The target was the addiction module toxin RelE from an unclassified Methanosphaera, or possibly one domain of it. Its site was a mostly helical surface, where E24, K27, K28, E31, E32 and E38 lay among I30, T35, I36 and F39, with M1, F6 and H43 nearby.

Target sequence: MYRTTFKEGFLEDTKKIKDKKSQENLKKKIEEIATILEFSPNHFKPLKKPLQGYSRVHVNDSFVLIFRVYSDDKTVDFVKYAHHDEAY

The binder was a 115-residue nanobody, starting from: EVQLVESGGGLVQAGESLRLSCAASGSTYGISARGWYRQPPGKQREGVAAILSDGETFYAESVKGRFAISKANAKNTVYLQMNSLRPEDTAVYYCKVNRRLREYWGQGTQVTVSS

In silico complex, binder last:
Amino acid sequence: MYRTTFKEGFLEDTKKIKDKKSQENLKKKIEEIATILEFSPNHFKPLKKPLQGYSRVHVNDSFVLIFRVYSDDKTVDFVKYAHHDEAY
Amino acid sequence: EVQLVESGGGLVQAGESLRLSCAASGSTYGISARGWYRQPPGKQREGVAAILSDGETFYAESVKGRFAISKANAKNTVYLQMNSLRPEDTAVYYCKVNRRLREYWGQGTQVTVSS
């Protein structure tokens, strides 16, 4: 899988997750993204301003995971995990 | 720990088919993705196909339409059906799984396609 990196703000977001199931779902989603990128580096469409160059996916019902793909060094950087009303 | 055992490799003629199998054992709860990778002679290892826990599949462009990845969850086994084999498909084929942000690899199985 792509190498995964995590911004400090993302790590702070994850500390707010209280239940084990949501924590496991997030880890699973991170691994899925990192695996998909090995085969399809452009699979995730870039967002527009103000998050130009970043991508998002949904996790659970109403949370989003924000990340940036660096295909040249096969790295994905996770920057935010938030309720979709608060992510943009 | 996850342990992976590949099988089904061999020597075949161009245009023939093979089916690879990879059985997982040990701590298999929480596997998010399974895949096949190959290392051609004198080249770096490359991705062939992956299958996610929800059944979504991904393929390298060079194998699309010829190879099919599948899984049997009850057996903790992933398969690679390889059709219309070409000499350039000659490689050691490796199974990989991802679990809790770790990668686990099999020992590999040789596939040789003669012209």
């Amino acid at each position: 899988m792509y190498r995964t990196t995590f911004k400090e703000g993302f790590l702070e977001d994850t500390k707010k997750i209280k239940d084990k199931k949501s924590q496991e779902n997030l880890k699973k989603k991170i691994e899925e993204i990192a695996t998909i990128l090995e085969f399809s580096p452009n699979h995730f469409k870039p967002l527009k301003k103000p998050l130009q160059g970043y991508s998002r996916v949904h996790v659970n019902d109403s949370f989003v995971l924000i990340f940036r793909v660096y295909s040249d060094d096969k790295t994905v950087d996770f920057v935010k995990y938030a309720h979709h009303d608060e992510a943009y | 720990e996850v342990q992976l055992v590949e099988s089904g490799g061999g020597l075949v003629q161009a245009g023939e088919s093979l089916r690879l199998s990879c059985a997982a054992s040990g701590s298999t709860y929480g596997i998010s993705a399974r895949g096949w990778y190959r290392q051609p002679p004198g080249k770096q290892r490359e991705g062939v196909a992956a299958i996610l826990s929800d059944g979504e599949t991904f393929y390298a462009e060079s194998v699309k339409g010829r190879f099919a990845i599948s899984k049997a969850n009850a057996k903790n086994t992933v398969y690679l059906q390889m059709n219309s084999l070409r000499p350039e498909d000659t490689a050691v084929y490796y199974c990989k799984v991802n679990r809790r942000l770790r990668e686990y690899w099999g020992q590999g199985t040789q596939v040789t396609v003669s012209s």

Numbering runs sequentially along each chain, not by an antibody scheme. All structures and binding effects here came from computation rather than measurement.

The first variant changed Y to H at position 59, in CDR2, where the tyrosine only grazed the target's F39. Taken alone, it was predicted to bind about as tightly as the starting design, which remained the running best. Histidine was just as distant from F39, suggesting a peripheral position.

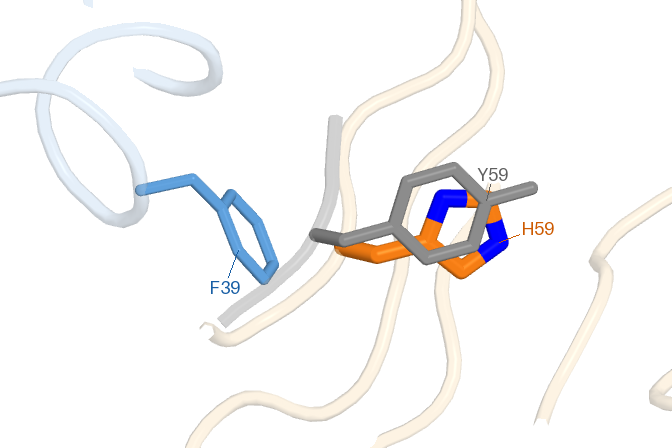
Y to H at position 59 beside the target's F39, with the old side chain gray, the new one orange and target residues blue. In every panel, a dashed line is a polar contact in that particular model; the description keeps to bonds found in a majority of the models.

In CDR3, N to L at position 98 replaced an asparagine that hydrogen-bonded to the target's T35. The mutation was predicted to improve binding and joined the running best. Leucine lay against the target's M1 and E31. Covering methionine and the carbon stem of glutamate probably outweighed the hydrogen bonds lost here and at the binder's S53 and R99.

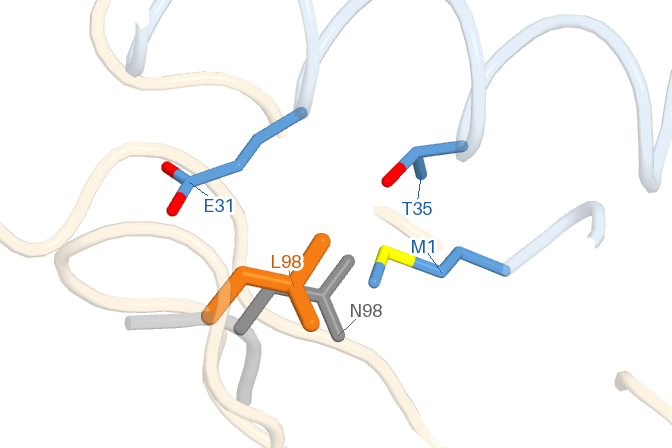
N to L at position 98, with the target's M1, E31 and T35.

F to Y at position 58 added a hydroxyl to a CDR2 ring resting on the target's I36, F39 and H43. The modelled grip neither tightened nor loosened appreciably, and phenylalanine stayed. Tyrosine kept the same neighbors, so the ring seemed to matter more than its tip.

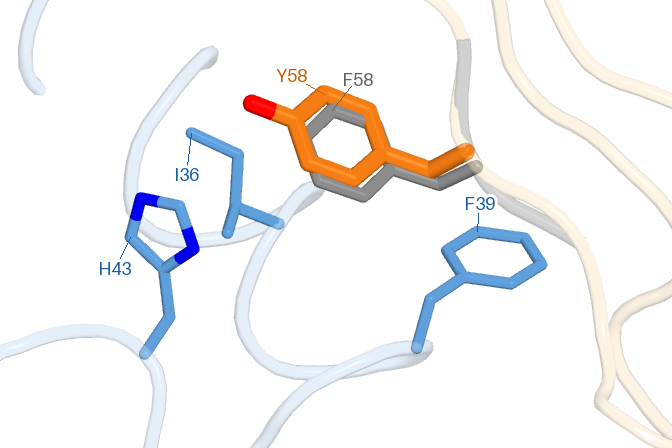
F to Y at position 58, with the target's I36, F39 and H43.

G to N at position 30 gave a side chain to a CDR1 residue that only brushed the target's K28. This variant was expected to bind about as tightly as the running best and was set aside. Asparagine hydrogen-bonded to the target's E24, but an exposed bond may do little more than replace one to water.

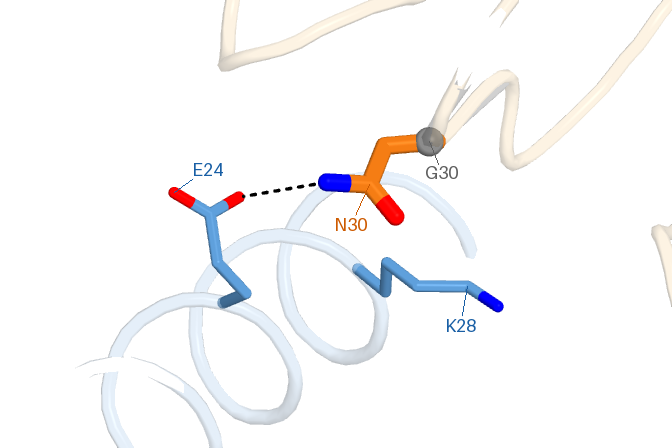
G to N at position 30, with the target's E24 and K28.

E to I at position 103 removed a CDR3 glutamate that touched the target's M1 and hydrogen-bonded to its backbone. Predicted binding was essentially untouched, and glutamate was retained. Isoleucine kept the contact without the bond. Elsewhere, the binder's K96 lost its salt bridge to the target's E38 while S53 regained a bond to the target's K28, so gains and losses may have cancelled.

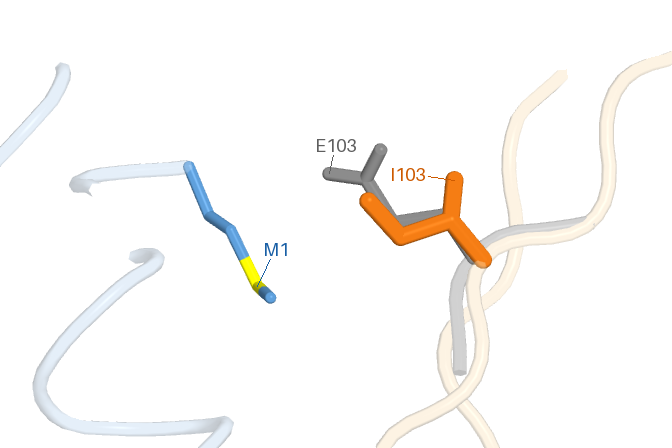
E to I at position 103, with the target's M1.

A to V at position 33 enlarged a CDR1 side chain that sat against the target's T35. The computed grip tightened, and this variant became the running best. Valine reached the target's E31 and E32 as well as T35, its added methyl groups apparently filling space that alanine had left against the helix.

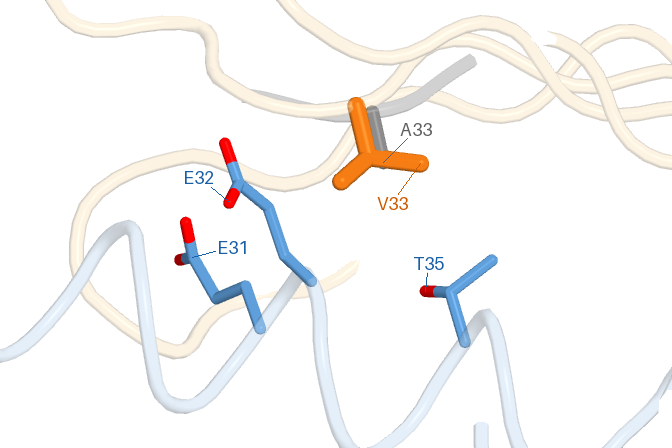
A to V at position 33, with the target's E31, E32 and T35.

The next variant combined G to N at position 30 with S to H at position 32. Glycine had skimmed the target's K28, while serine touched K28 and hydrogen-bonded to the target's E31. The pair was predicted to bind more tightly than the running best, and both mutations were carried forward. Both new side chains hydrogen-bonded to the target's E24, and histidine still leaned on K28, although the binder's R100 lost a salt bridge to E24. Two neutral donors may suit this carboxylate, but histidine was never tried alone, so the credit belonged to the pair.

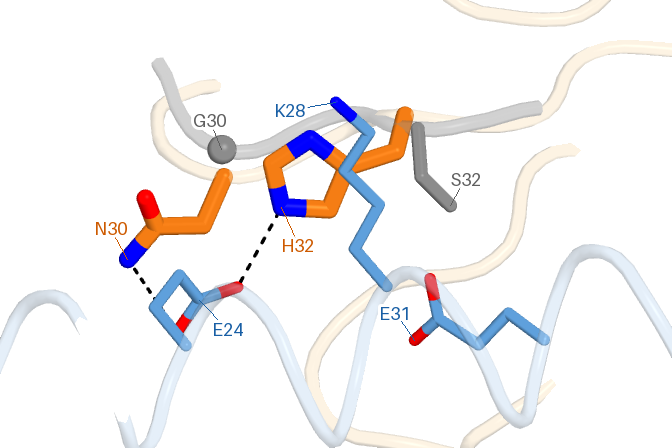
S to H at position 32 and G to N at position 30, with the target's E24, K28 and E31.

V to I at position 33 came with L to G at position 101. Valine had covered the target's E31, E32 and T35, and the CDR3 leucine had lain across K27, I30 and E31, its backbone hydrogen-bonded to E31. Predicted binding was severely compromised, and neither mutation was kept. Isoleucine lost E31, glycine made almost no contact, and CDR1 let go of the target's E24. Either crowding at 33 or a void at 101 could have been responsible.

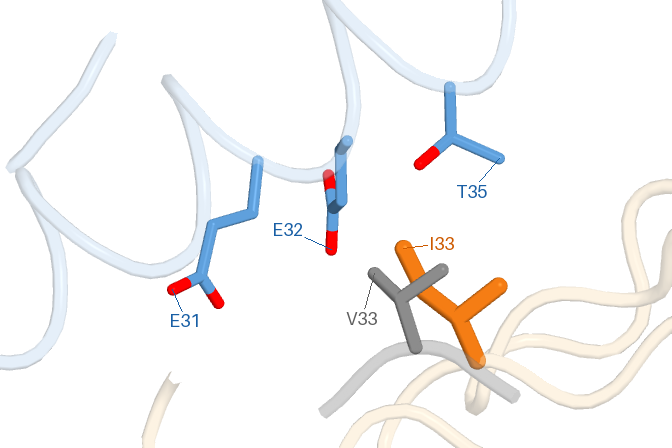
V to I at position 33, with the target's E31, E32 and T35.

L to I at position 52 reshaped a CDR2 side chain lying on the target's E32 and I36. The modelled grip was about the same, and leucine stayed. Isoleucine touched only E32, while the binder's S53 moved its hydrogen bond from the target's K28 to E32. A nonpolar residue of equal size seemed acceptable here.

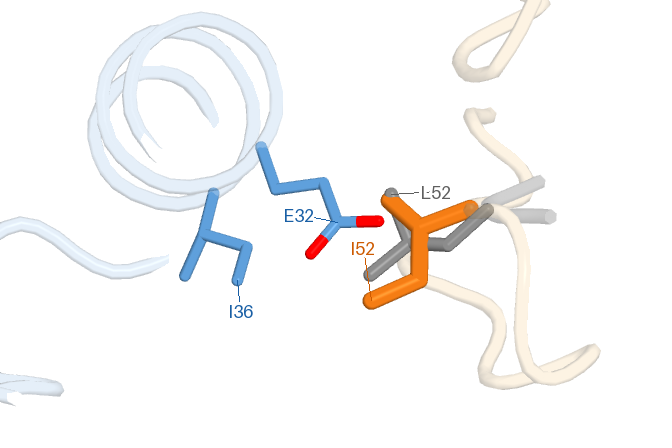
L to I at position 52, with the target's E32 and I36.

N to G at position 30 was paired with L to D at position 98. Asparagine had bonded to the target's E24, and leucine had covered M1 and E31. This variant was expected to bind far less tightly than the running best and was dropped. Glycine scarcely reached E24. Aspartate kept leucine's neighbors and hydrogen-bonded to the target's T35, but brought negative charge beside E31. Both mutations plausibly contributed.

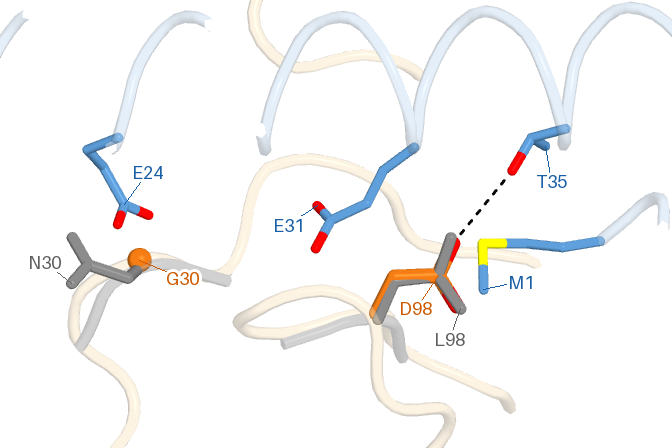
L to D at position 98 and N to G at position 30, with the target's M1, E24, E31 and T35.

L to R at position 52 put a charge where leucine had met the target's E32 and I36. Binding was predicted to suffer greatly, so leucine remained. Arginine formed a salt bridge with E32, but left I36 and approached the target's positive K29, and the binder's S53 lost its bond to K28. Repulsion and poorer fit probably cost more than the salt bridge returned.

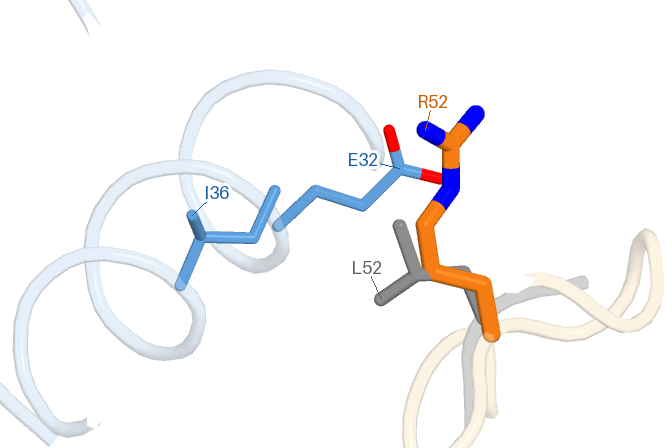
L to R at position 52, with the target's E32 and I36.

F to Y at position 58 returned alongside R to Y at position 100. Phenylalanine had contacted the target's I36, F39 and H43, and arginine had bonded to E31 through its backbone. The computed grip hardly changed, and the running best stood. The binder's Y58 kept I36 and F39, and Y100 kept the backbone bond, which needs no particular side chain. Contact with H43 and part of CDR1's hold on E24 disappeared without evident cost.

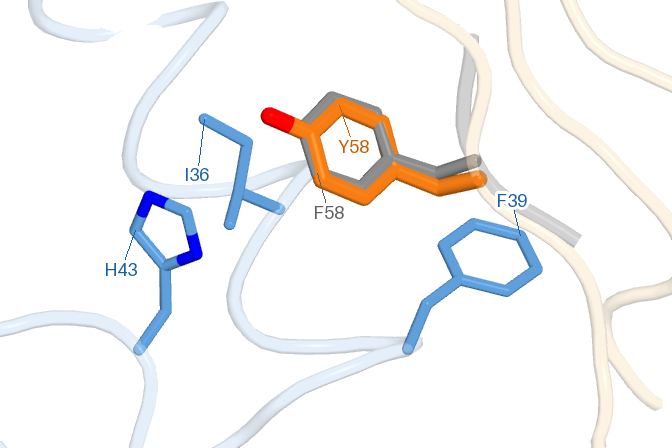
F to Y at position 58, with the target's I36, F39 and H43.

L to D at position 98 was then made by itself, replacing the leucine against the target's M1 and E31. Taken alone, it was predicted to bind less tightly than the running best and was not kept. Aspartate again held both contacts and bonded to T35, so the likely problem was a partly buried charge beside E31. The loss was smaller than when the binder's N30 was also removed, suggesting that N30 helped in this background.

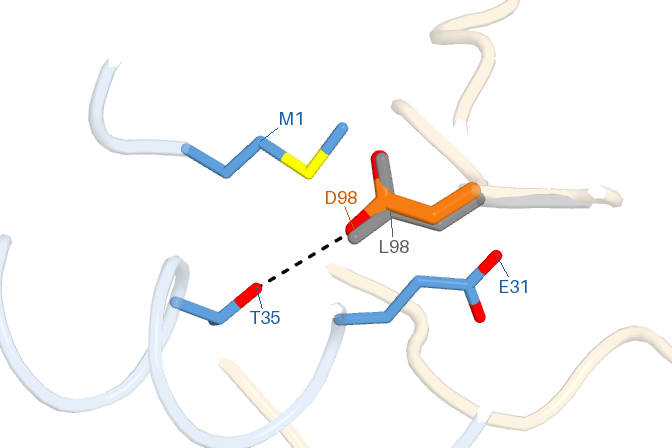
L to D at position 98, with the target's M1, E31 and T35.

V to L at position 33 lengthened the side chain nestled among the target's E31, E32 and T35. Predicted binding was badly compromised, and valine stayed. Leucine touched only T35, and the binder's N30 and H32 both left the target's E24, with H32 turning to E32. The space seemed large enough for valine, while leucine probably pushed CDR1 out of place.

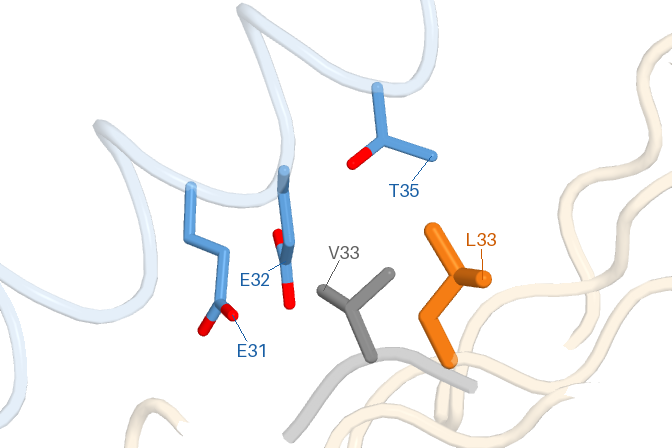
V to L at position 33, with the target's E31, E32 and T35.

L to Y at position 101 placed a ring where leucine had spanned the target's K27, I30 and E31. The modelled grip loosened sharply, and the variant was discarded. Tyrosine kept I30, E31 and the backbone bond but lost K27, and CDR1 again released E24. The bulkier, rigid side chain may have altered how the binder sat on the helix.

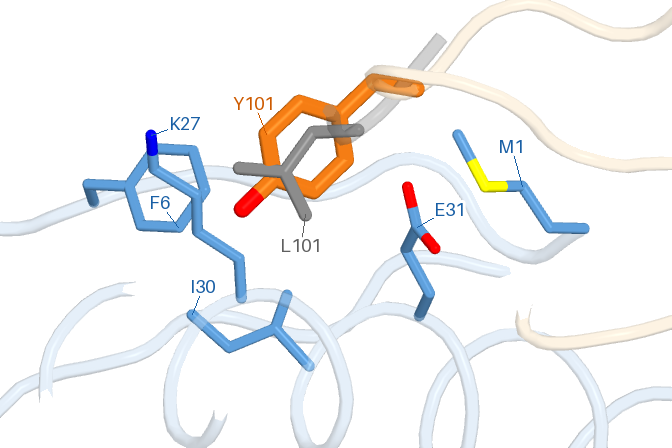
L to Y at position 101, with the target's M1, F6, K27, I30 and E31.

L to V at position 52 and L to T at position 101 shortened two leucines, the first touching the target's E32 and I36, the second K27, I30 and E31. The pair was expected to bind far less tightly than the running best, which kept both leucines. Valine retained only I36, threonine hardly reached the target and lacked the backbone bond, and CDR1's E24 contacts vanished. Lost nonpolar coverage was a likely cause, though it could not be assigned to one position.

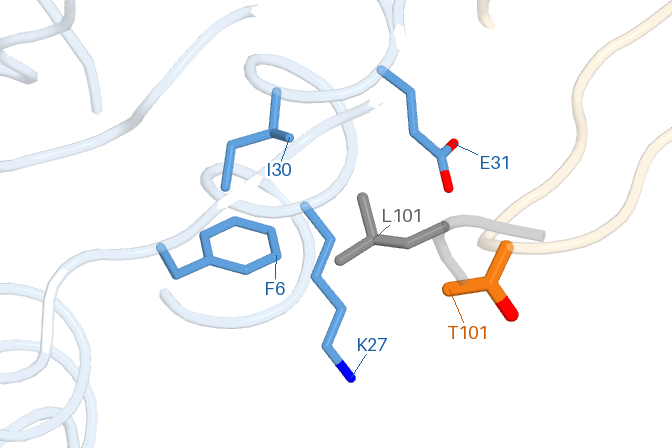
L to T at position 101, with the target's F6, K27, I30 and E31.

S to I at position 53 accompanied F to L at position 58. Serine had hydrogen-bonded to the target's K28, and phenylalanine had covered I36, F39 and H43. Binding was predicted to be much weaker, and neither mutation was adopted. Isoleucine could not form the bond and made little contact, while leucine exchanged H43 for T35. Losing the hydroxyl, the ring or both may have been to blame.

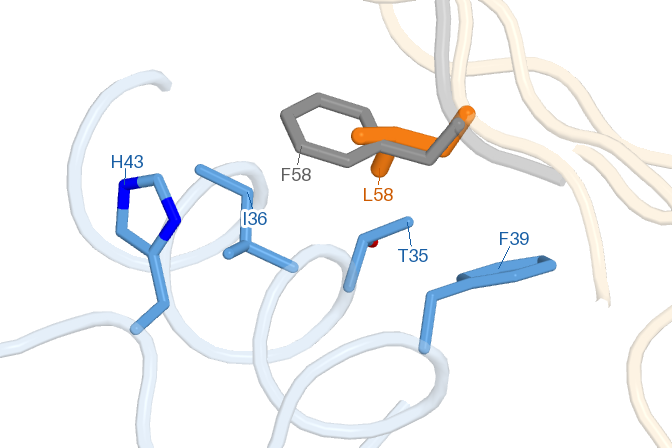
F to L at position 58, with the target's T35, I36, F39 and H43.

A to V at position 50 was combined with L to V at position 101. The CDR2 alanine had touched the target's F39, and leucine had covered K27, I30 and E31. The computed grip loosened greatly, leaving the running best unchanged. The binder's V50 added contact with T35, but V101 kept only E31, without the backbone bond, and CDR1 lost E24. Short reach at 101 or crowding at 50 could have explained it.

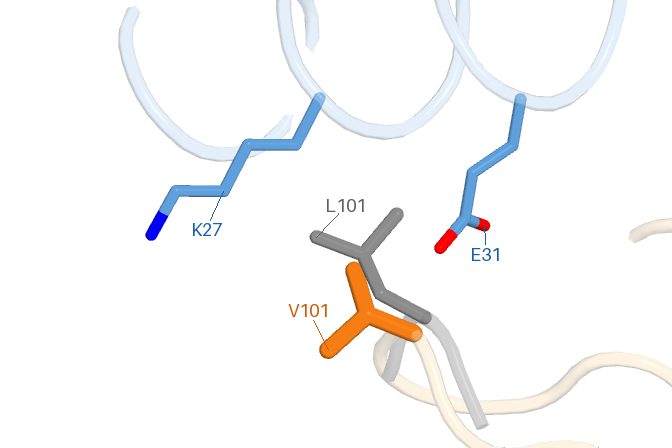
L to V at position 101, with the target's K27 and E31 and the old binder laid onto the new pose.

V to D at position 33 came with L to F at position 101, replacing the residues against the target's E31, E32 and T35 and its K27, I30 and E31, respectively. This variant was predicted to bind far less tightly than the running best and was rejected. Phenylalanine preserved leucine's contacts and added M1, whereas aspartate touched only the like-charged E32, and CDR1 lost E24. Repulsion was plausible, but the ring could not be cleared, given tyrosine's result at 101.

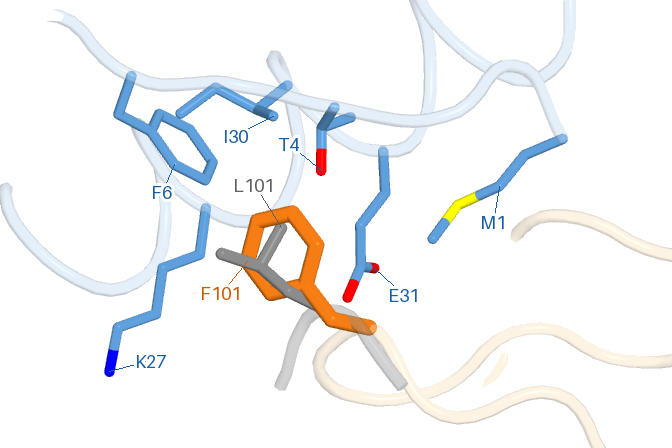
L to F at position 101, with the target's M1, T4, F6, K27, I30 and E31.

The best design overall carried G to N at position 30, S to H at position 32, A to V at position 33 and N to L at position 98. It was predicted to bind far better than the start, with a confidently modelled interface.

Final sequence: EVQLVESGGGLVQAGESLRLSCAASGSTYNIHVRGWYRQPPGKQREGVAAILSDGETFYAESVKGRFAISKANAKNTVYLQMNSLRPEDTAVYYCKVLRRLREYWGQGTQVTVSS

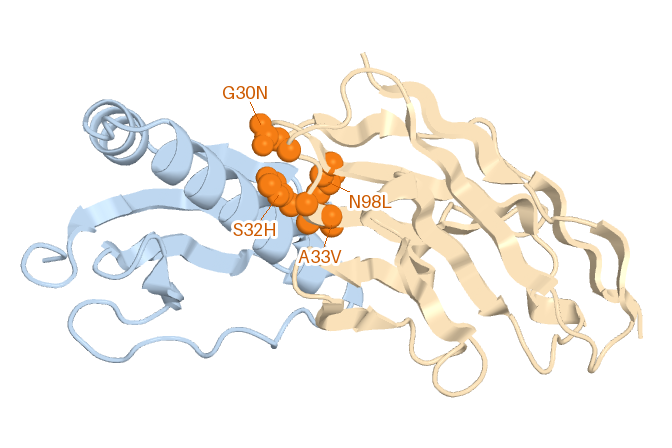
The final complex, with the target pale blue, the binder pale orange and side chains that differ from the start as orange spheres.

Although this site was rich in charge, the predictions favored closely fitted nonpolar side chains around the target's E31: valine at binder position 33 and leucine at 98 and 101. They also favored N30 and H32 together as donors to the target's E24. In CDR2, leucine or isoleucine suited position 52, and phenylalanine or tyrosine suited 58, over the target's I36 and F39. The final model also had the binder's S53 bonded to K28 and its Y37 and K96 paired with E38, though none was mutated alone. Positions 59, 100 and 103 tolerated the replacements tried.

The predictions argued against leucine at 33, arginine at 52, aspartate at 98 and tyrosine at 101. Evidence against shortening 101, charging 33 or removing the ring at 58 came only from double mutations. A new hydrogen bond or salt bridge did not by itself signal better predicted binding, which seemed to depend more on uncharged side chains sized to fit the helix.